# Shaping a nanobody against a short-chain dehydrogenase/reductase

The surface this nanobody covers belongs to a short-chain dehydrogenase/reductase (SDR) from Mycobacteriales. It is built mostly from loops and helices, mixing aromatic and aliphatic side chains with polar and charged ones. All structures and binding outcomes here are computed predictions, and none comes from an assay.

Target sequence: MHRVGRDFSDDNEWTMDMADRVKGKVALVTGAASGMGAADIRLLAEEGASVVGCDVDKARLDALVDELRGEGLAVTAATLDVSDPDAWTDVVRFTEETYGPISILVNNAGVYVTPGVEDTDQSTWDRTIGINQSGVFYGMRATIPSMRRAGGGSIVNIASIHGIVGTELATAYHASKGAVRSLTKQAACQYGVENIRVNAIDPGIIETAIVANARQFVDLEPMKSLIPLKRFGDAREIANGVLFLGSDESSFITGTDLVIDGGMIAIQ

Starting nanobody: DVQLVESGGGLVQPGGSLRLSCAASESTSYSYASAWYRQGPGEQRELVAVIFIGGIAGYADSVKGRFTISRDNAKNMVYLLMSNLRPEDTAVYYCNRDDLGPWGQGTQVTVSS

Structure prediction before any mutation:
Amino acid sequence: MHRVGRDFSDDNEWTMDMADRVKGKVALVTGAASGMGAADIRLLAEEGASVVGCDVDKARLDALVDELRGEGLAVTAATLDVSDPDAWTDVVRFTEETYGPISILVNNAGVYVTPGVEDTDQSTWDRTIGINQSGVFYGMRATIPSMRRAGGGSIVNIASIHGIVGTELATAYHASKGAVRSLTKQAACQYGVENIRVNAIDPGIIETAIVANARQFVDLEPMKSLIPLKRFGDAREIANGVLFLGSDESSFITGTDLVIDGGMIAIQ
Amino acid sequence: DVQLVESGGGLVQPGGSLRLSCAASESTSYSYASAWYRQGPGEQRELVAVIFIGGIAGYADSVKGRFTISRDNAKNMVYLLMSNLRPEDTAVYYCNRDDLGPWGQGTQVTVSS
Repeated sequence: MHRVGRDFSDDNEWTMDMADRVKGKVALVTGAASGMGAADIRLLAEEGASVVGCDVDKARLDALVDELRGEGLAVTAATLDVSDPDAWTDVVRFTEETYGPISILVNNAGVYVTPGVEDTDQSTWDRTIGINQSGVFYGMRATIPSMRRAGGGSIVNIASIHGIVGTELATAYHASKGAVRSLTKQAACQYGVENIRVNAIDPGIIETAIVANARQFVDLEPMKSLIPLKRFGDAREIANGVLFLGSDESSFITGTDLVIDGGMIAIQ
Repeated sequence: DVQLVESGGGLVQPGGSLRLSCAASESTSYSYASAWYRQGPGEQRELVAVIFIGGIAGYADSVKGRFTISRDNAKNMVYLLMSNLRPEDTAVYYCNRDDLGPWGQGTQVTVSS
């Protein structure tokens, strides 16, 4: 059959394969109630995946999932504290029972805390590491057997440009996001033989609800001037990276960092 | 659990001052900003002041020149110093972060003549 490929008739035929870039895949996404995670579950489902969105904020997650289901998207909510390894076992089982073996894992849940080296107390350190670093490890450990049953998969770990370059603050955040980049490379090397790819995305500064509400009251040009594209990114722009790395379009990409920061760390 | 604990409210006379505090916990996303909101009786919650981690701050016109937002990054705390208070500043005051996560109980500020 030679009909597969380009068609120049009109826009709906041209975009059909692009609108289903993850058709038939089962995705599990953490931190899904807001921000980048919310954009991930919407975009993956729009592109044909069946998606379980996870968060600790049950009410906010349920409201979002209800909205997406009302639009006809295959999305289901599950409550998950990523720092609890037993909770991961339950969520993976639930996902397999709901949609089948997992093909895409997005480790997006994370927290940002500001204290520097001398001011980071033990509880702040432990919580940050437990969510940002241990949660990623637990997620990979829990989902890989399911990906094996699916015949392969893609793990997308959300790190940060602050896992690559430094700032004057946020000691635990920097440590955790650096560790996620290293875990990504190790898992990619270990599971490539099973057609399981593992990659990191490193976001820069992403537009938030507070930024949108505040722009009329504060001059943000000093912050934007640090970014070659002269603007903050949108959550959907990160979700485009997640979609690419989750799809078969990235089939020869594993163990890499995809920096999505408007060029912020490309400059001195 | 993401919990924001606001404190420092109270009853004050017009022209008085109060300092609100917020123990800003973590969020599920990267956070560069913290903000104070307020909600008066029968009103929508409105943004009062915002501060970015680098110290850039902004204020609603109704409070500019009277309120000062600040942060202590070592303690992960955010403050709102309110001076020259007016009856129209009477509201429940809330803090939040970039992602507008769950709202706390807030702290009541009452300015009475």

Numbering is sequential along each chain, not an antibody scheme. Initially, the binder's CDR1 loop lies against target Y112, H162 and R127, CDR2 covers the hydrophobic stretch from V211 to M223, and CDR3 meets R60 and I210. Each variant makes several binder substitutions in the running best, beginning with the starting design, so individual effects can only be inferred.

## Variant 1

S29P + Y59E + R97K -> predicted affinity gain. In CDR1, S29 only skims the target, whereas P29 packs against target G110 and V111. Binder Y30 leaves target Y173 for S160 and hydrogen-bonds to the A159 backbone, so the rigid proline may help position the loop. Positions 59 (CDR2) and 97 (CDR3) stay peripheral, and CDR3 loses backbone hydrogen bonds to target R60. All three substitutions are carried forward.

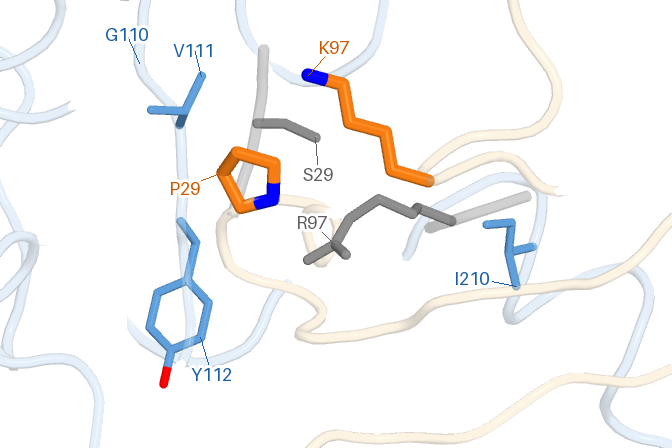
S29P and R97K beside target G110, V111, Y112 and I210, with old side chains gray, new ones orange and target residues blue. Here and below, any dashes link polar atoms that lie close in one sampled model; the text goes by what most predictions agree on, which may be fewer bonds.

## Variant 2

Predicted affinity following P29I + K97R + D99L turns out much lower. No reliable pose emerges, leaving the new contacts unknown. Isoleucine lacks proline's backbone constraint, but either CDR3 substitution could also be responsible. Variant 1 stays the running best.

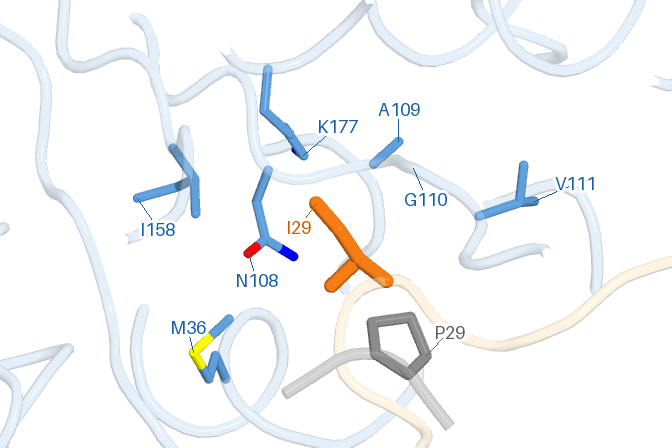
P29I near target G110, V111 and K177.

## Variant 3

Next is Y30N + Y32D + E59Y. Predicted affinity for the target: worsened. In the running best, Y30 fills a largely hydrophobic pocket of target M36, I158, S160, P203 and I206. The smaller N30 hydrogen-bonds to target backbone but packs against only P203 and I206. D32 gives up the tyrosine's packing on target Y112, H162 and I205 and its hydrogen bond to H162. Polar replacements apparently cannot make up for these rings.

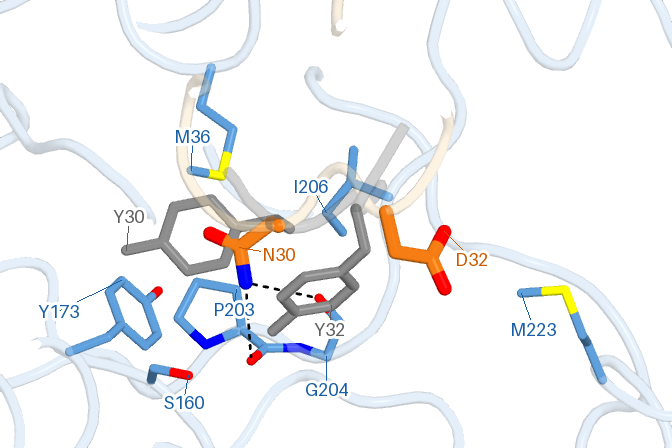
Y30N and Y32D with target M36, P203, G204, I206 and M223.

## Variant 4

For E26R + Y30L + D98E, the prediction is a decline from the running best. Binder E26 forms a salt bridge with target R127, which a positive arginine cannot do. L30 is out of the pocket, so hydrophobicity alone seems insufficient there. E98 adds packing on target T208 and I210, without rescuing the variant.

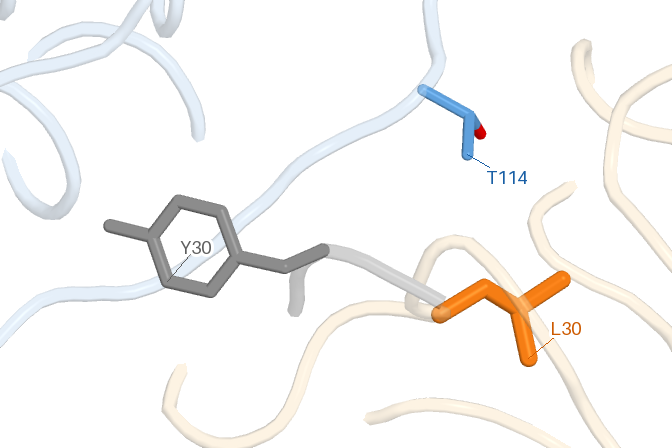
Y30L near target T114, with the old binder laid onto the new pose.

## Variant 5

With P29E + Y30K + D99R in place, the binder is predicted to bind far more loosely. E29 merely brushes the target residues that proline packs against, and K30 retains only target M36. Charged side chains probably suit these snug sites poorly. Position 99 remains marginal.

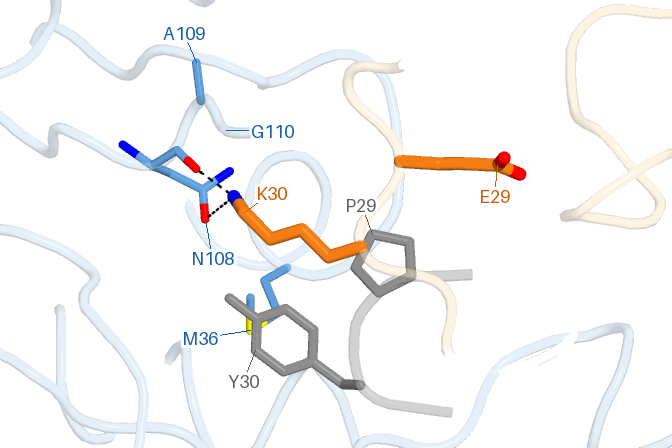
Y30K and P29E near target M36, A109 and G110, with the old binder laid onto the new pose.

## Variant 6

S27A + Y30G + A33R -> large predicted affinity loss. The complex cannot be modelled with confidence. Glycine removes the pocket-filling ring and arginine puts a bulky charge beside target I210; either could disrupt CDR1.

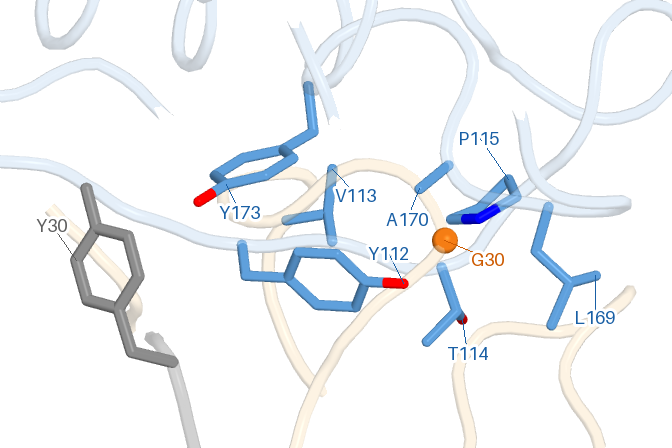
Y30G near target Y112, L169 and Y173, with the variant laid onto the earlier pose.

## Variant 7

Predicted affinity following S31L + Y32F + I53L turns out much lower. Lacking a hydroxyl, F32 keeps target Y112 but loses I205 and all bonding and packing with H162. L31 exchanges target T208 for V211, while L53 in CDR2 still meets Y112. Binder S27 also loses its backbone hydrogen bond to Y112, suggesting that conservative changes can unsettle a whole loop.

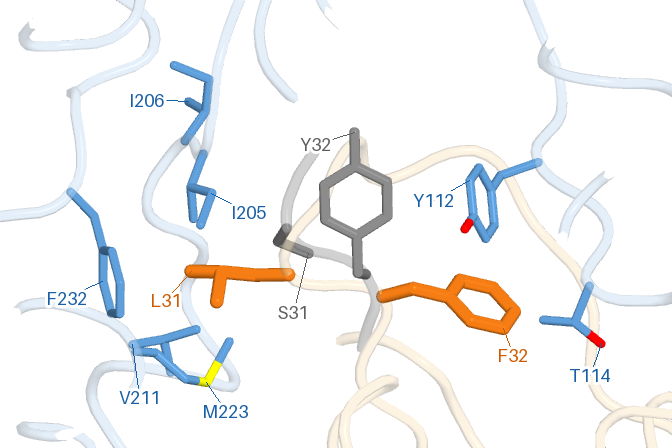
Y32F and S31L with target Y112, I205 and V211.

## Variant 8

Next is Y30F + D99T + G101S. Predicted affinity for the target: worsened. F30 rests on target Y112 and Y173 instead of entering the pocket, so tyrosine's hydrogen bond to the A159 backbone may help seat the ring. In CDR3, T99 gains packing on target A209 and S101 a backbone hydrogen bond to R60. Binder D1, however, approaches the like-charged target D57.

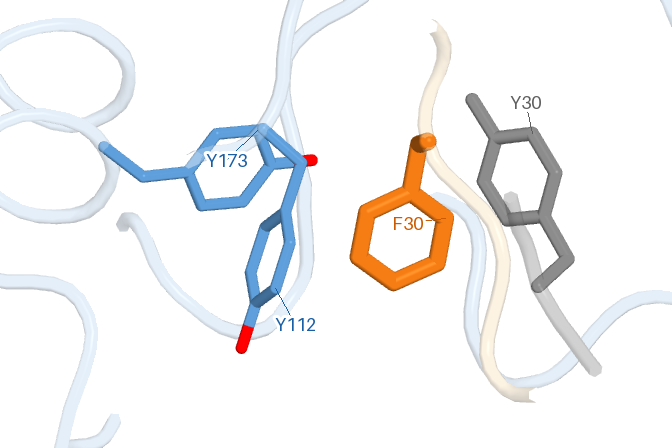
Y30F with target Y112 and Y173, with the old binder laid onto the new pose.

## Variant 9

For E59A + D98N + D99Q, the prediction is a steep decline from the running best. These positions touch the target lightly at most, before or after, so contacts do not explain the result. Each substitution removes a negative charge, which might affect electrostatics or loop shape.

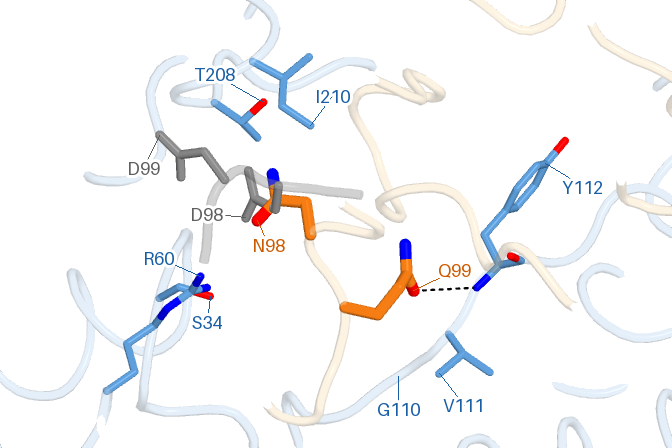
D99Q and D98N near target S34, R60 and I210, with the old binder laid onto the new pose.

## Variant 10

With P29Q + Y30F + L100F in place, the binder is predicted to bind more loosely. Q29 loosens the contact with target G110 and V111, and F30 again misses the pocket. The larger F100 only grazes target S34, D57 and R60, offering little in return.

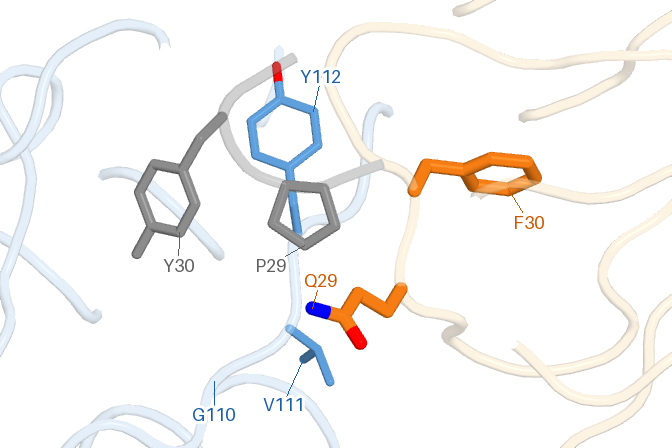
Y30F and P29Q near target G110, V111 and Y112, with the old binder laid onto the new pose.

## Variant 11

E26I + A57G + D99I -> large predicted affinity loss. I26 loses both the salt bridge to target R127 and the packing on V111, while binder positions 57 and 99 stay peripheral. Together with variant 4, this suggests that position 26 needs its acid, although D99 is replaced here too.

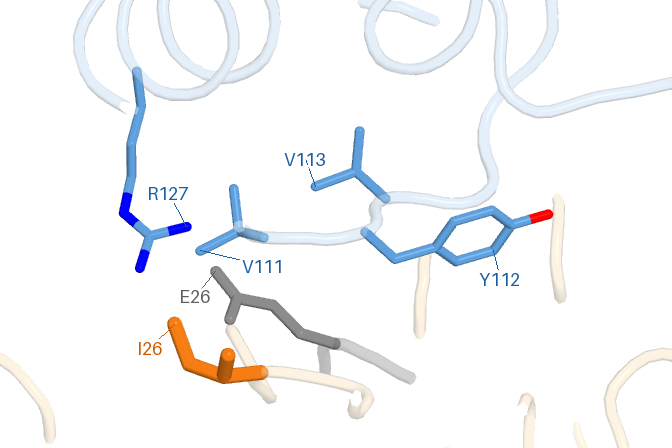
E26I beside target V111 and R127.

## Variant 12

Predicted affinity following N96E + L100Y + G101R turns out about unchanged. In CDR3, E96 gains packing on target I210 and Y100 on target V56, while R101 stays at the fringe of R60. Binder S27 loses its packing on target Y112. Extra rim contacts need not bring a net benefit, and variant 1 remains the running best.

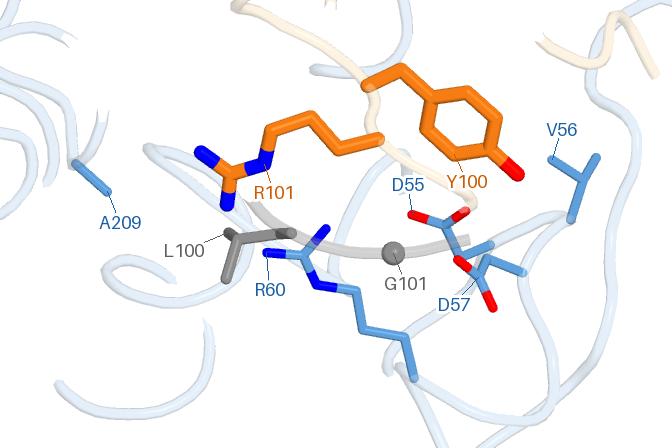
L100Y and G101R near target V56, D57 and R60, with the old binder laid onto the new pose.

## Variant 13

Next is S27D + G58S + G101T. Predicted affinity for the target: greatly worsened. D27 shifts from target Y112 to V113, and binder T28 takes over the backbone hydrogen bond to Y112. P29 and Y30 both lose contacts. This apparent slippage of CDR1 may outweigh the new hydrogen bond from S58, in CDR2, to the backbone of target F217.

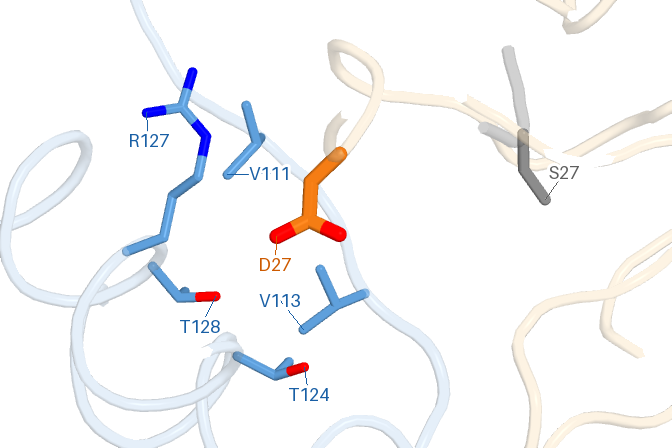
S27D near target V111, V113 and R127, with the old binder laid onto the new pose.

## Variant 14

For I56F + G58L + D99F, the prediction is a steep decline from the running best. No dependable pose is found. In CDR2, I56 normally packs against target P222 and M223, and G58 lies beside F217 and V218. Added bulk may crowd this surface, but contacts cannot confirm it.

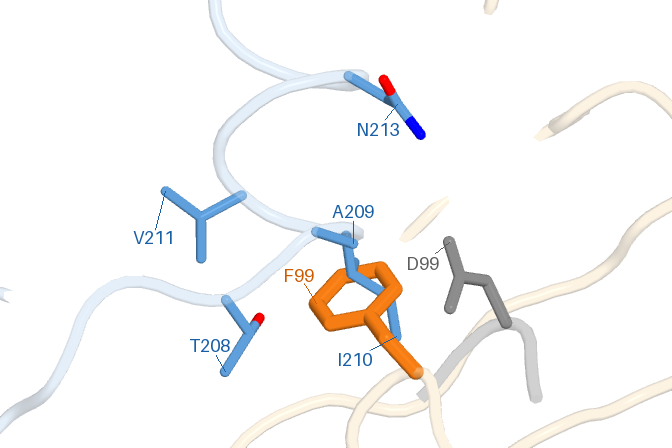
D99F near target A209, I210 and N213, with the variant laid onto the earlier pose.

## Variant 15

With Y30S + E59Y + K97R in place, the binder is predicted to bind more loosely. S30 keeps the backbone hydrogen bond to target I206 but leaves the pocket unfilled, a likely cost. The other two substitutions restore starting residues with little or no target contact.

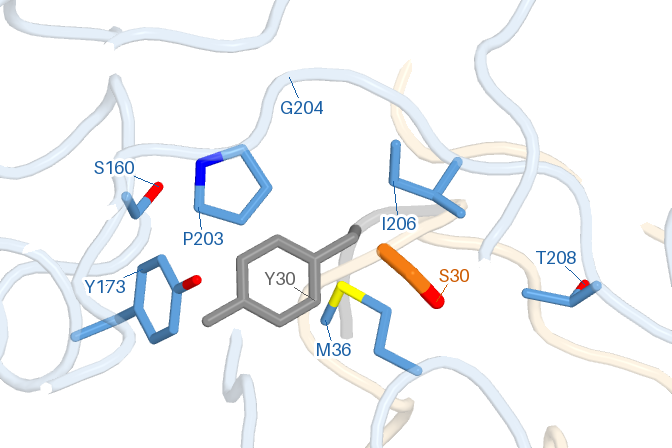
Y30S with target M36, S160, P203 and I206.

## Variant 16

I56R + G58R + L100R -> large predicted affinity loss. The pose is too uncertain to read. Plausibly, the CDR2 arginines suit the hydrophobic surface poorly, while R100 brings positive charge toward target R60.

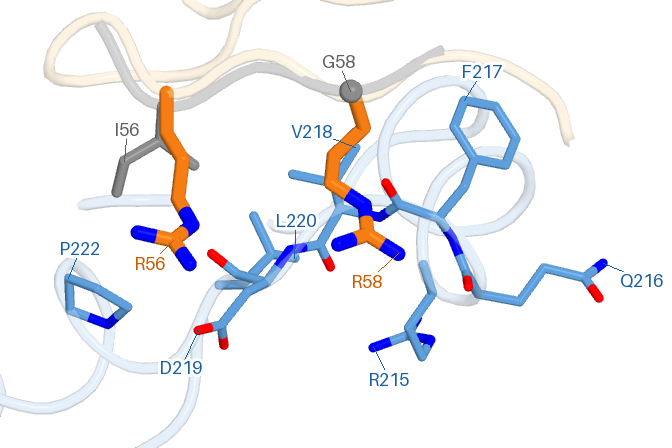
I56R and G58R near target F217, V218 and P222, with the variant laid onto the earlier pose.

## Variant 17

Predicted affinity following S27A + T28G + I56H turns out higher. A27 preserves serine's packing and backbone hydrogen bond with target Y112, and H56 covers target P222 and M223 as isoleucine does. G28 now grazes Y112, and binder P29 gains a backbone hydrogen bond to target Y173. Glycine's flexibility may let CDR1 settle, though no substitution is isolated. All three are carried forward.

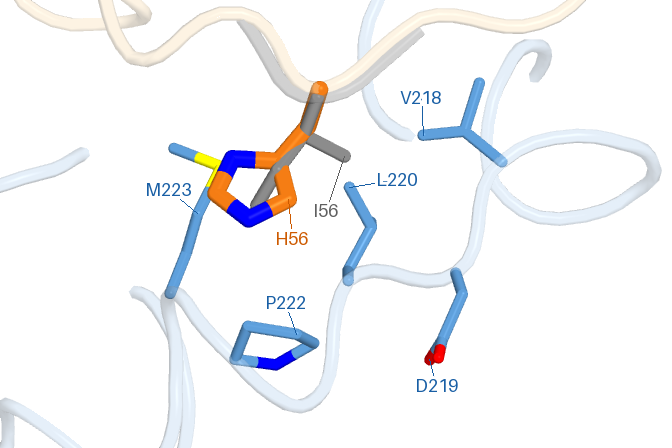
I56H beside target L220, P222 and M223.

## What the target wants from a binder

Variant 17 is the overall best, with a confidently modelled interface and predicted binding far stronger than at the start. It carries S27A + T28G + S29P + I56H + Y59E + R97K.

Final sequence: DVQLVESGGGLVQPGGSLRLSCAASEAGPYSYASAWYRQGPGEQRELVAVIFIGGHAGEADSVKGRFTISRDNAKNMVYLLMSNLRPEDTAVYYCNKDDLGPWGQGTQVTVSS

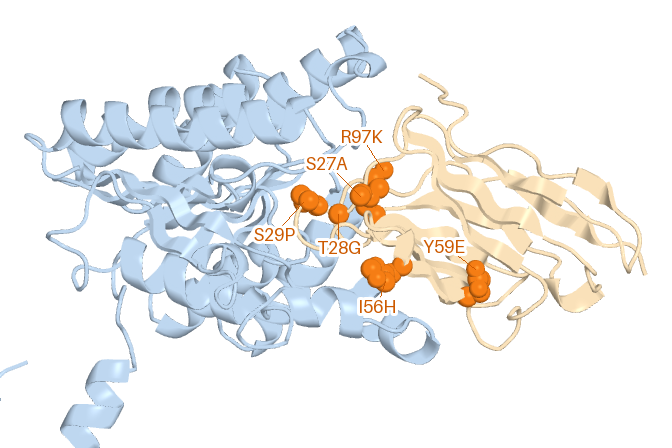
The final complex, with the target pale blue, the binder pale orange and side chains that differ from the start as orange spheres.

The predictions favor an interface anchored by CDR1: an acid at 26 facing target R127, small uncharged residues at 27 and 28, and proline at 29. Tyrosine at 30 fills the pocket and, in the final model, hydrogen-bonds to target A159 and K177. Tyrosine at 32 pairs with target H162.

Around this anchor, binder L47, V50 and F52 supply hydrophobic cover for target F217, V218 and M223, and histidine or isoleucine fits at 56. Framework R71, N73 and N76 hydrogen-bond to target T114.

The predictions argue against replacing either CDR1 tyrosine, even with phenylalanine, removing the charge at 26, or enlarging position 58. They also favor keeping D99, since every variant replacing it fares worse, though always alongside other substitutions and for reasons its contacts leave unclear.